# Side-chain substitutions in a minibinder against MraZ

This site on MraZ, a transcriptional regulator from a Gammaproteobacteria bacterium, posed a problem of mixed chemistry. Long, flexible, positively charged side chains lay among small nonpolar residues and loops with exposed backbone. A binder had to fit that uneven surface while compensating any polar groups it cut off from water.

Target sequence: MYQGPANVTLDTKGRFGVPARYRQGVAEASGGRVVCTVHPNRCVLIYVPDDFAKVRDEVIRQTGNRDLERLILGYATDVSLDAAGRLRVPPVLREHCDLQRQATLLALGRSFELWDAARWRERALEVGTSESVDAALSAVQL

Starting design, a helical minibinder of 72 residues: SSAFVPDTELERRIDEELDPLAARMYKAGERYIKEKLPGLSKETQDRIMQAFVIAMMEALDEMAEAMEEASQ

The two are predicted to dock like this:
Amino acid sequence: MYQGPANVTLDTKGRFGVPARYRQGVAEASGGRVVCTVHPNRCVLIYVPDDFAKVRDEVIRQTGNRDLERLILGYATDVSLDAAGRLRVPPVLREHCDLQRQATLLALGRSFELWDAARWRERALEVGTSESVDAALSAVQL
Amino acid sequence: SSAFVPDTELERRIDEELDPLAARMYKAGERYIKEKLPGLSKETQDRIMQAFVIAMMEALDEMAEAMEEASQ
Repeated sequence: MYQGPANVTLDTKGRFGVPARYRQGVAEASGGRVVCTVHPNRCVLIYVPDDFAKVRDEVIRQTGNRDLERLILGYATDVSLDAAGRLRVPPVLREHCDLQRQATLLALGRSFELWDAARWRERALEVGTSESVDAALSAVQL
Repeated sequence: SSAFVPDTELERRIDEELDPLAARMYKAGERYIKEKLPGLSKETQDRIMQAFVIAMMEALDEMAEAMEEASQ
């Protein structure tokens, strides 16, 4: 359903246009409602509400990590697509993730990650040379 | 970054004026691609629509700024 990175631009209110290929899926899954939160790697995580409920349950089940609960659950904010296909990233999430005007939206199956574009470029180079990714690929029959 | 500030009453009023225009511009872009560019691949149509949305949002920012300046 959701595939591939997209370049997006945030306006002065922190809104970005959700690409058309993703907007329909979000509209169908939730009527345009999503939950935004932050990842420890300082990207914005975006889920439809039913998928966030699963994440919430998993975070709660991982007992003993109060900082993870504070981060994932404490920043969680309901946001809706507007009639122009835009999502407004809450200011506190934009600040936490150091989002500037240029961002990269990654579609990761049933969720999205929104990264500052320059930081994603640096992160992508690190992931491409990661020994842990190489080890994981060896376990996956490509 | 921390350049984002709370909306003033003027900014809220301008947003209310511009939101219907934004919706109409968005739909016009979708309609154009569907009606005039159906032979292009889905990937290419999506790239064109994404470029249009980026330009649309830049234009709306400039319009909002102009309306604020006109209101002093």

Nothing here was measured; every structure and every effect on binding was predicted. Each variant was built from, and compared with, the incumbent, the best design up to that point.

## Asp7Gln

Asp7, in the binder's N-terminal loop, formed a salt bridge with target Lys13. Honestly, the Asp7Gln mutant looked like a step backward in the prediction. It could not be placed reliably on the target, perhaps because a neutral amide could not replace the charge pairing.

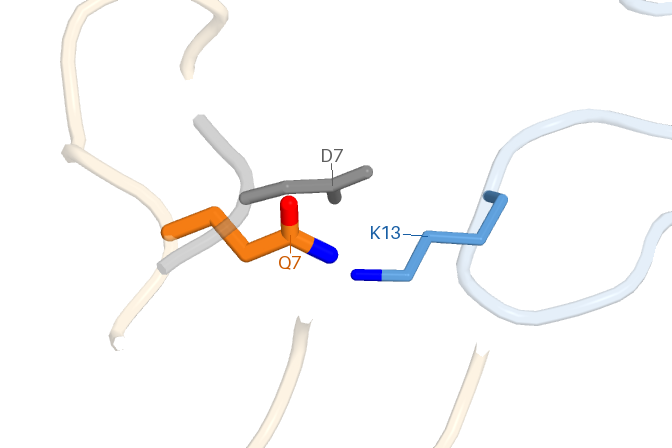
Asp7Gln beside target Lys13, with the old side chain gray, the new one orange and the target blue. Here and below, any dashes link polar atoms that lie close in one sampled model; the description keeps to bonds found in a majority of the models.

## Phe4Tyr and Met57Asp

Binder Phe4, in the same loop, had no stable partner, while Met57 in helix 2 lay against target Asp11, Arg15, Phe16 and Arg86. As a result of Phe4Tyr and Met57Asp, predicted affinity fell. No dependable binding mode emerged. Trading a nonpolar side chain for a carboxylate near target Asp11 was a plausible cause, though this variant alone could not separate the substitutions.

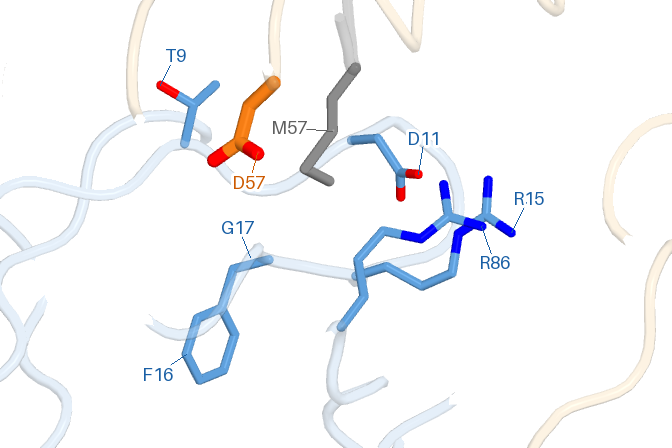
Met57Asp with target Asp11, Arg15, Phe16 and Arg86.

## Ala22Gly

Ala22, in binder helix 1, grazed target Ala84 and Arg86. Per the model, Ala22Gly probably impaired recognition of the target. The binder's placement became uncertain, possibly because flexible glycine destabilized the helix.

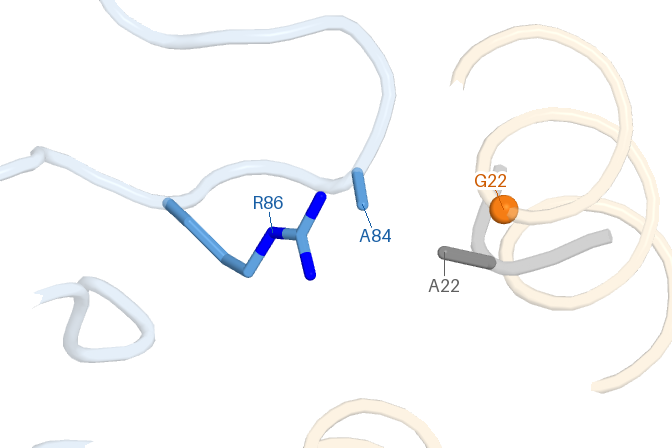
Ala22Gly with target Ala84 and Arg86.

## Ala23Met

The neighboring binder residue, Ala23, rested on target Ala83. The modelled Ala23Met mutant looked like a setback. It gave no trustworthy pose to interpret, although a long hydrophobic side chain may have been awkward beside this target loop.

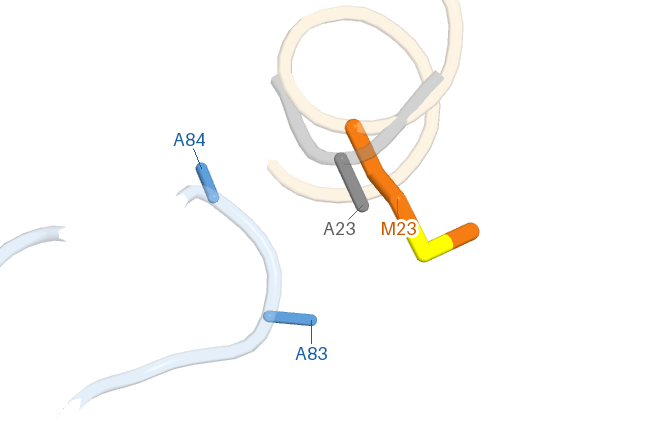
Ala23Met with target Ala83 and Ala84, overlaid on the incumbent's pose.

## Ala23Glu

The same binder alanine, facing target Ala83, was changed to glutamate. With Ala23Glu, computed affinity was neither gained nor lost, and the starting design remained the incumbent. Glu23 still touched Ala83, while binder Asp61 slipped off target Asp11. Length alone therefore seemed not to explain the methionine result.

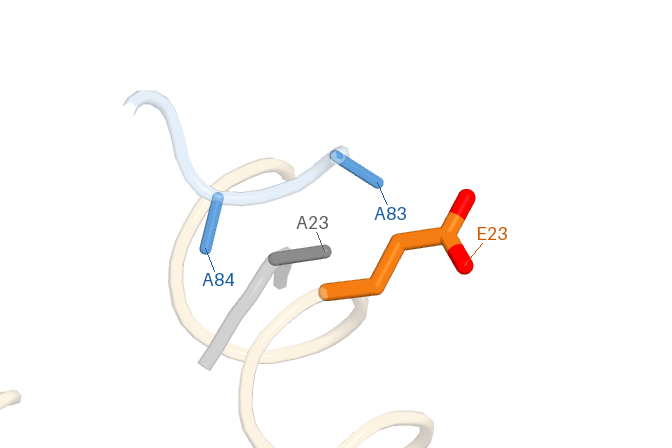
Ala23Glu with target Ala83 and Ala84.

## Phe4Tyr

Binder Phe4, which made no lasting target contact, received a hydroxyl group. Per the model, Phe4Tyr probably left recognition intact, and it was not kept. Tyr4 found no partner either. Its neutrality pointed to Met57Asp as the damaging half of the earlier pair.

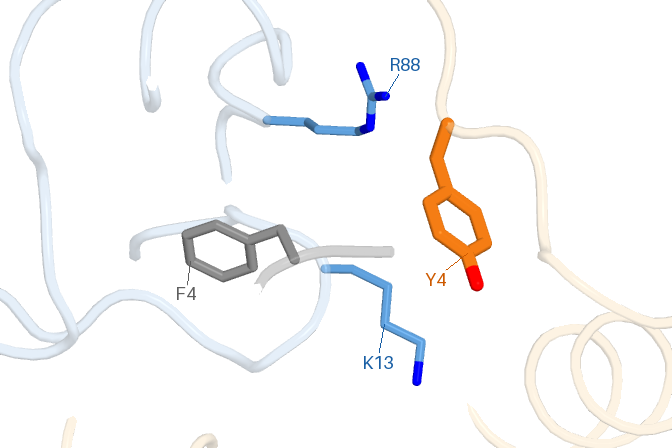
Phe4Tyr with target Lys13 and Arg88, the old binder overlaid on the new pose.

## Phe4Gln

Glutamine next replaced the unengaged ring of binder Phe4. Honestly, the Phe4Gln mutant looked like a wash in the calculation, leaving the incumbent unchanged. Gln4 also stayed unattached, suggesting that this side chain mattered little in the loop's current arrangement.

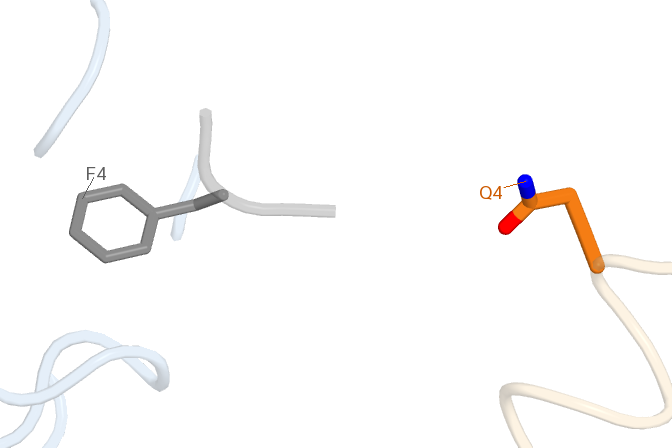
Phe4Gln, the old binder overlaid on the new pose, with no target residue near enough to draw.

## Ala3Val

Ala3, in the binder's N-terminal loop, had no consistent contact with the target. As a result of Ala3Val, predicted affinity rose greatly, and this variant became the incumbent.

Val3 nestled against target Gln100 and Arg101. Binder Phe4 now reached target Leu10, and binder Val5 met target Thr12, with a hydrogen bond between their backbones. Valine offers more nonpolar surface than alanine and favors an extended backbone, so it probably anchored the whole segment along the target.

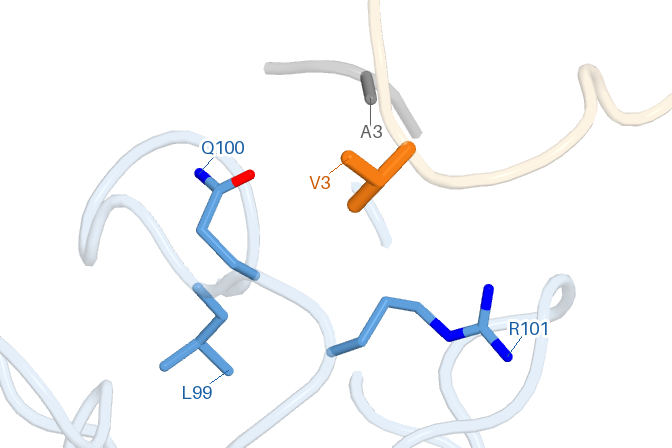
Ala3Val with target Leu99, Gln100 and Arg101, the old binder overlaid on the new pose.

## Glu11Gln

Glu11, in binder helix 1, made a backbone hydrogen bond with target Lys13. The Glu11Gln mutant looked like a large step backward in the prediction. No convincing complex formed. Glutamine could in principle have kept that bond, so losing negative charge near the lysine seemed the likelier cause.

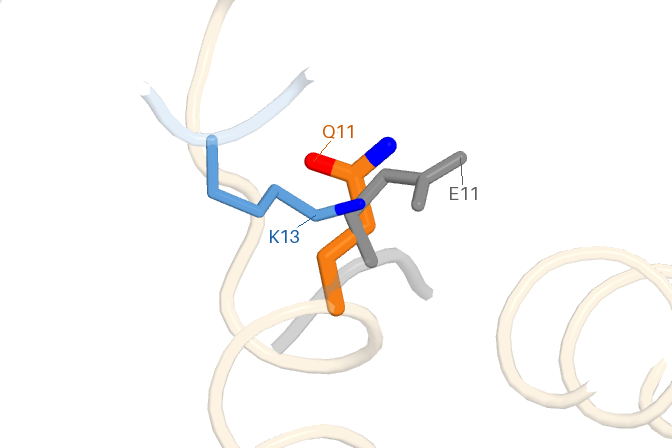
Glu11Gln with target Lys13.

## Gln50Asp

In the incumbent, Gln50 of binder helix 2 only brushed target Asn7, Val8 and the stretch from Gly17 to Ala20. With Gln50Asp, modelled affinity was gained, and the substitution was carried forward.

Asp50 sat against target Pro19 and hydrogen-bonded to the backbone of Ala20. That residue begins a target helix, where free backbone NH groups often welcome a short carboxylate. This apparently outweighed the contacts lost between binder Val3 and target Arg101, and between binder Phe4 and target Leu10 and Thr12.

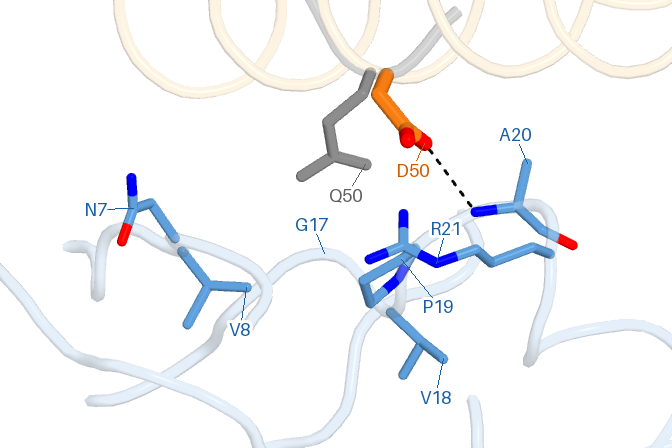
Gln50Asp with target Asn7, Val8 and Gly17 through Arg21.

## Asp50His and Met57Asp

Binder Asp50 engaged target Pro19 and Ala20, and binder Met57 covered target Asp11, Arg15, Phe16 and Arg86. As a result of Asp50His and Met57Asp, expected affinity dropped sharply. The model found no settled pose. Two footholds of helix 2 had probably been disturbed at once, though their shares were unknown.

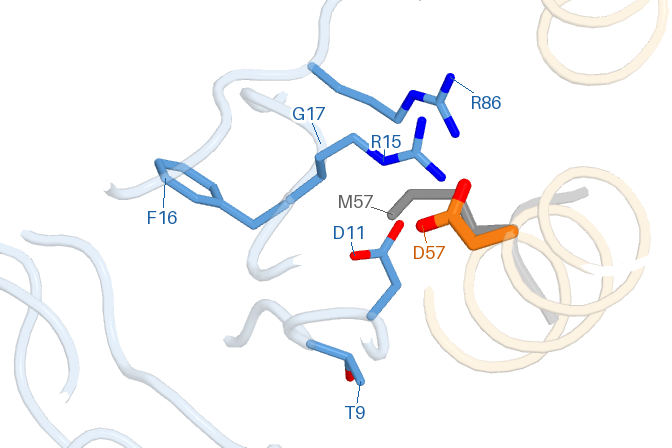
Met57Asp among target Thr9, Asp11, Arg15, Phe16, Gly17 and Arg86.

## Ala22Tyr

Binder Ala22 still lay just within reach of target Ala84 and Arg86. Per the model, Ala22Tyr probably impaired recognition severely. Tyr22 pressed against both residues, but binder Ala23 lost target Ala83 and binder Tyr26 lost target Gly85. The ring seemed to wedge helix 1 away from the target loop.

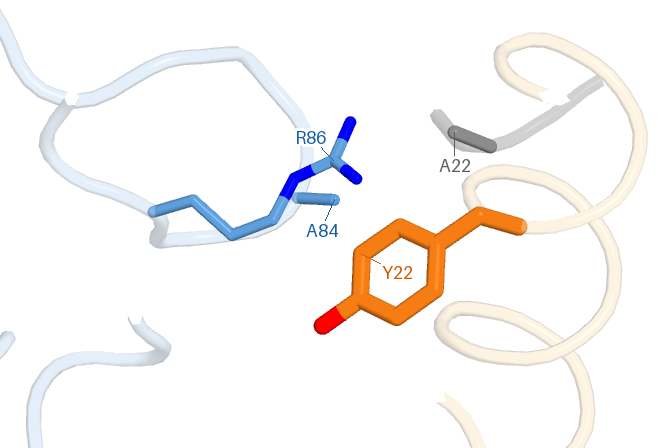
Ala22Tyr with target Ala84 and Arg86.

## Ala23Asp and Leu60Gln

Binder Ala23 touched target Ala83, while Leu60 in binder helix 2 skimmed target Arg86. Honestly, the mutant carrying Ala23Asp and Leu60Gln looked like a major predicted setback. Asp23 kept the Ala83 contact and Gln60 hydrogen-bonded to Arg86, but binder Met57 came away from target Arg15. Removing water from the new polar groups may have cost more than the bond repaid, though neither substitution was tested alone.

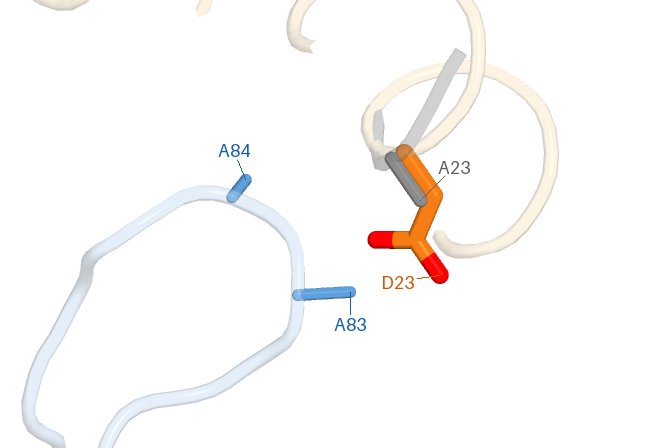
Ala23Asp with target Ala83 and Ala84.

## Tyr26Phe and Glu68Arg

Tyr26, in binder helix 1, lay across target Arg23, Ala84 and Gly85 and hydrogen-bonded to Arg23. Glu68, in binder helix 2, had no regular partner. As a result of Tyr26Phe and Glu68Arg, computed affinity increased greatly, and both entered the incumbent.

Phe26 kept the ring's packing without the hydrogen bond, and Arg68 approached target Lys13, a normally unfavorable pairing of like charges. Elsewhere, binder Val3 regained target Arg101, and binder Phe4 regained target Leu10 and Thr12. That closer fit may have helped, but contacts at the substituted positions did not explain the gain, and neither change could be credited separately.

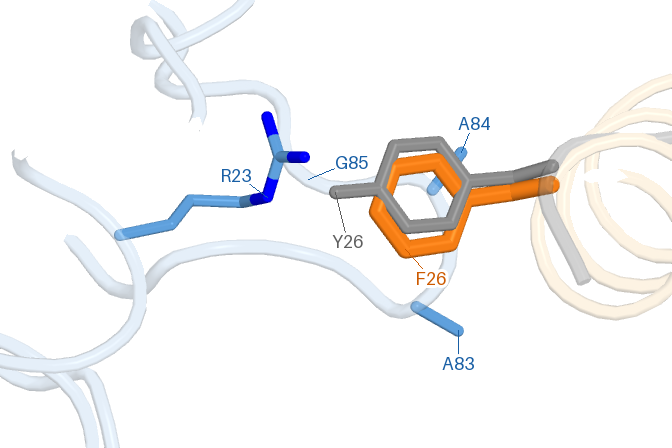
Tyr26Phe with target Arg23, Ala83, Ala84 and Gly85.

## Phe4Thr and Asp50Val

Binder Phe4 now sat among target Leu10, Thr12, Gly14, Arg94, Leu99 and Gln100, while binder Asp50 bonded to the backbone of target Ala20. Per the model, Phe4Thr with Asp50Val probably weakened recognition drastically. The pose became unreliable. Threonine could hardly fill the ring's space, and valine's side chain cannot hydrogen-bond, so either or both may have been responsible.

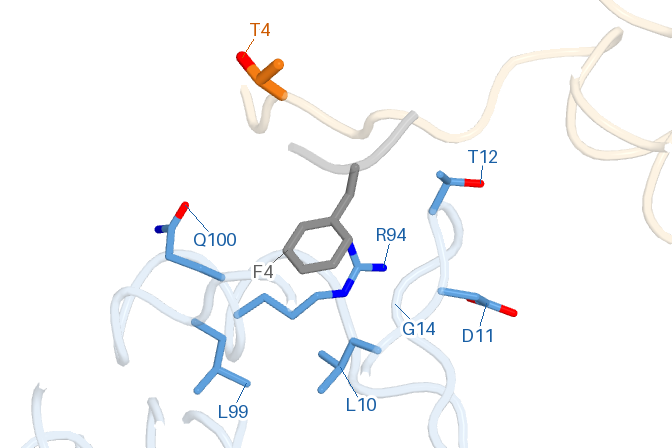
Phe4Thr with target Leu10, Thr12, Arg94, Leu99 and Gln100, overlaid on the incumbent's pose.

## Ala22Tyr alongside Phe26

Binder Ala22, lightly touching target Ala84 and Arg86, was changed to tyrosine in the updated incumbent. The modelled Ala22Tyr mutant looked like a long step backward. Tyr22 again met both residues, while binder Ala23 and Phe26 lost target Ala83 and Gly85, respectively, and binder Arg68 moved away from target Lys13. The repetition supported crowding as the cause.

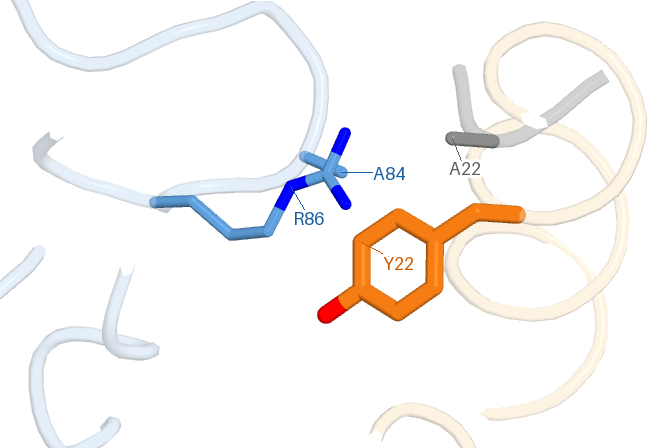
Ala22Tyr beside target Ala84 and Arg86.

## The resulting design

The best design carried Ala3Val, Gln50Asp, Tyr26Phe and Glu68Arg. It ranked far above the start, with a confidently predicted interface.

Final sequence: SSVFVPDTELERRIDEELDPLAARMFKAGERYIKEKLPGLSKETQDRIMDAFVIAMMEALDEMAEAMREASQ

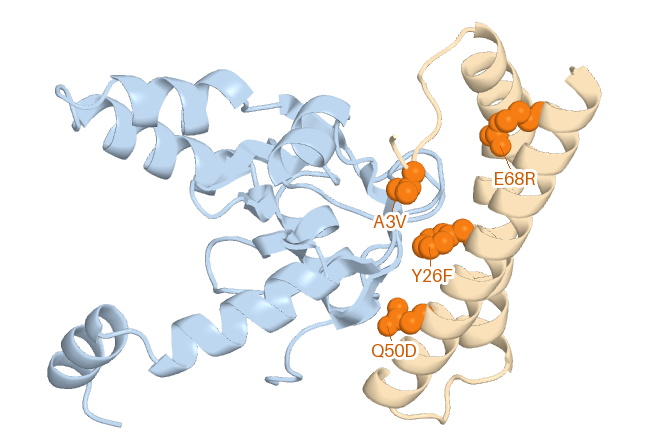
The whole final complex, with the target pale blue, the binder pale orange and side chains that differ from the start as orange spheres.

## What MraZ wanted from a binder

The predictions favored a nonpolar N-terminal segment, with Val3 against target Gln100 and Arg101, Phe4 between target Leu10 and Leu99, and Val5 pairing backbones with target Thr12. They also favored well-placed acids. Binder Glu11, Asp15 and Asp19 formed salt bridges across target Lys13, Arg15 and Arg86, binder Asp61 paired with target Arg101, and binder Asp50 met the backbone of target Ala20.

Packing came from binder Met57, over target Arg15 and Phe16, and from an aromatic ring at position 26, over target Arg23, Ala84 and Gly85. Phenylalanine there was tested only together with Arg68. Alanine suited binder positions 22 and 23, with glutamate tolerated at 23.

The predictions argued against glycine or tyrosine at binder position 22, methionine at 23, aspartate at 57, and neutralizing Asp7 or Glu11. Added bulk that displaced neighboring contacts was disfavored even when it made contacts of its own.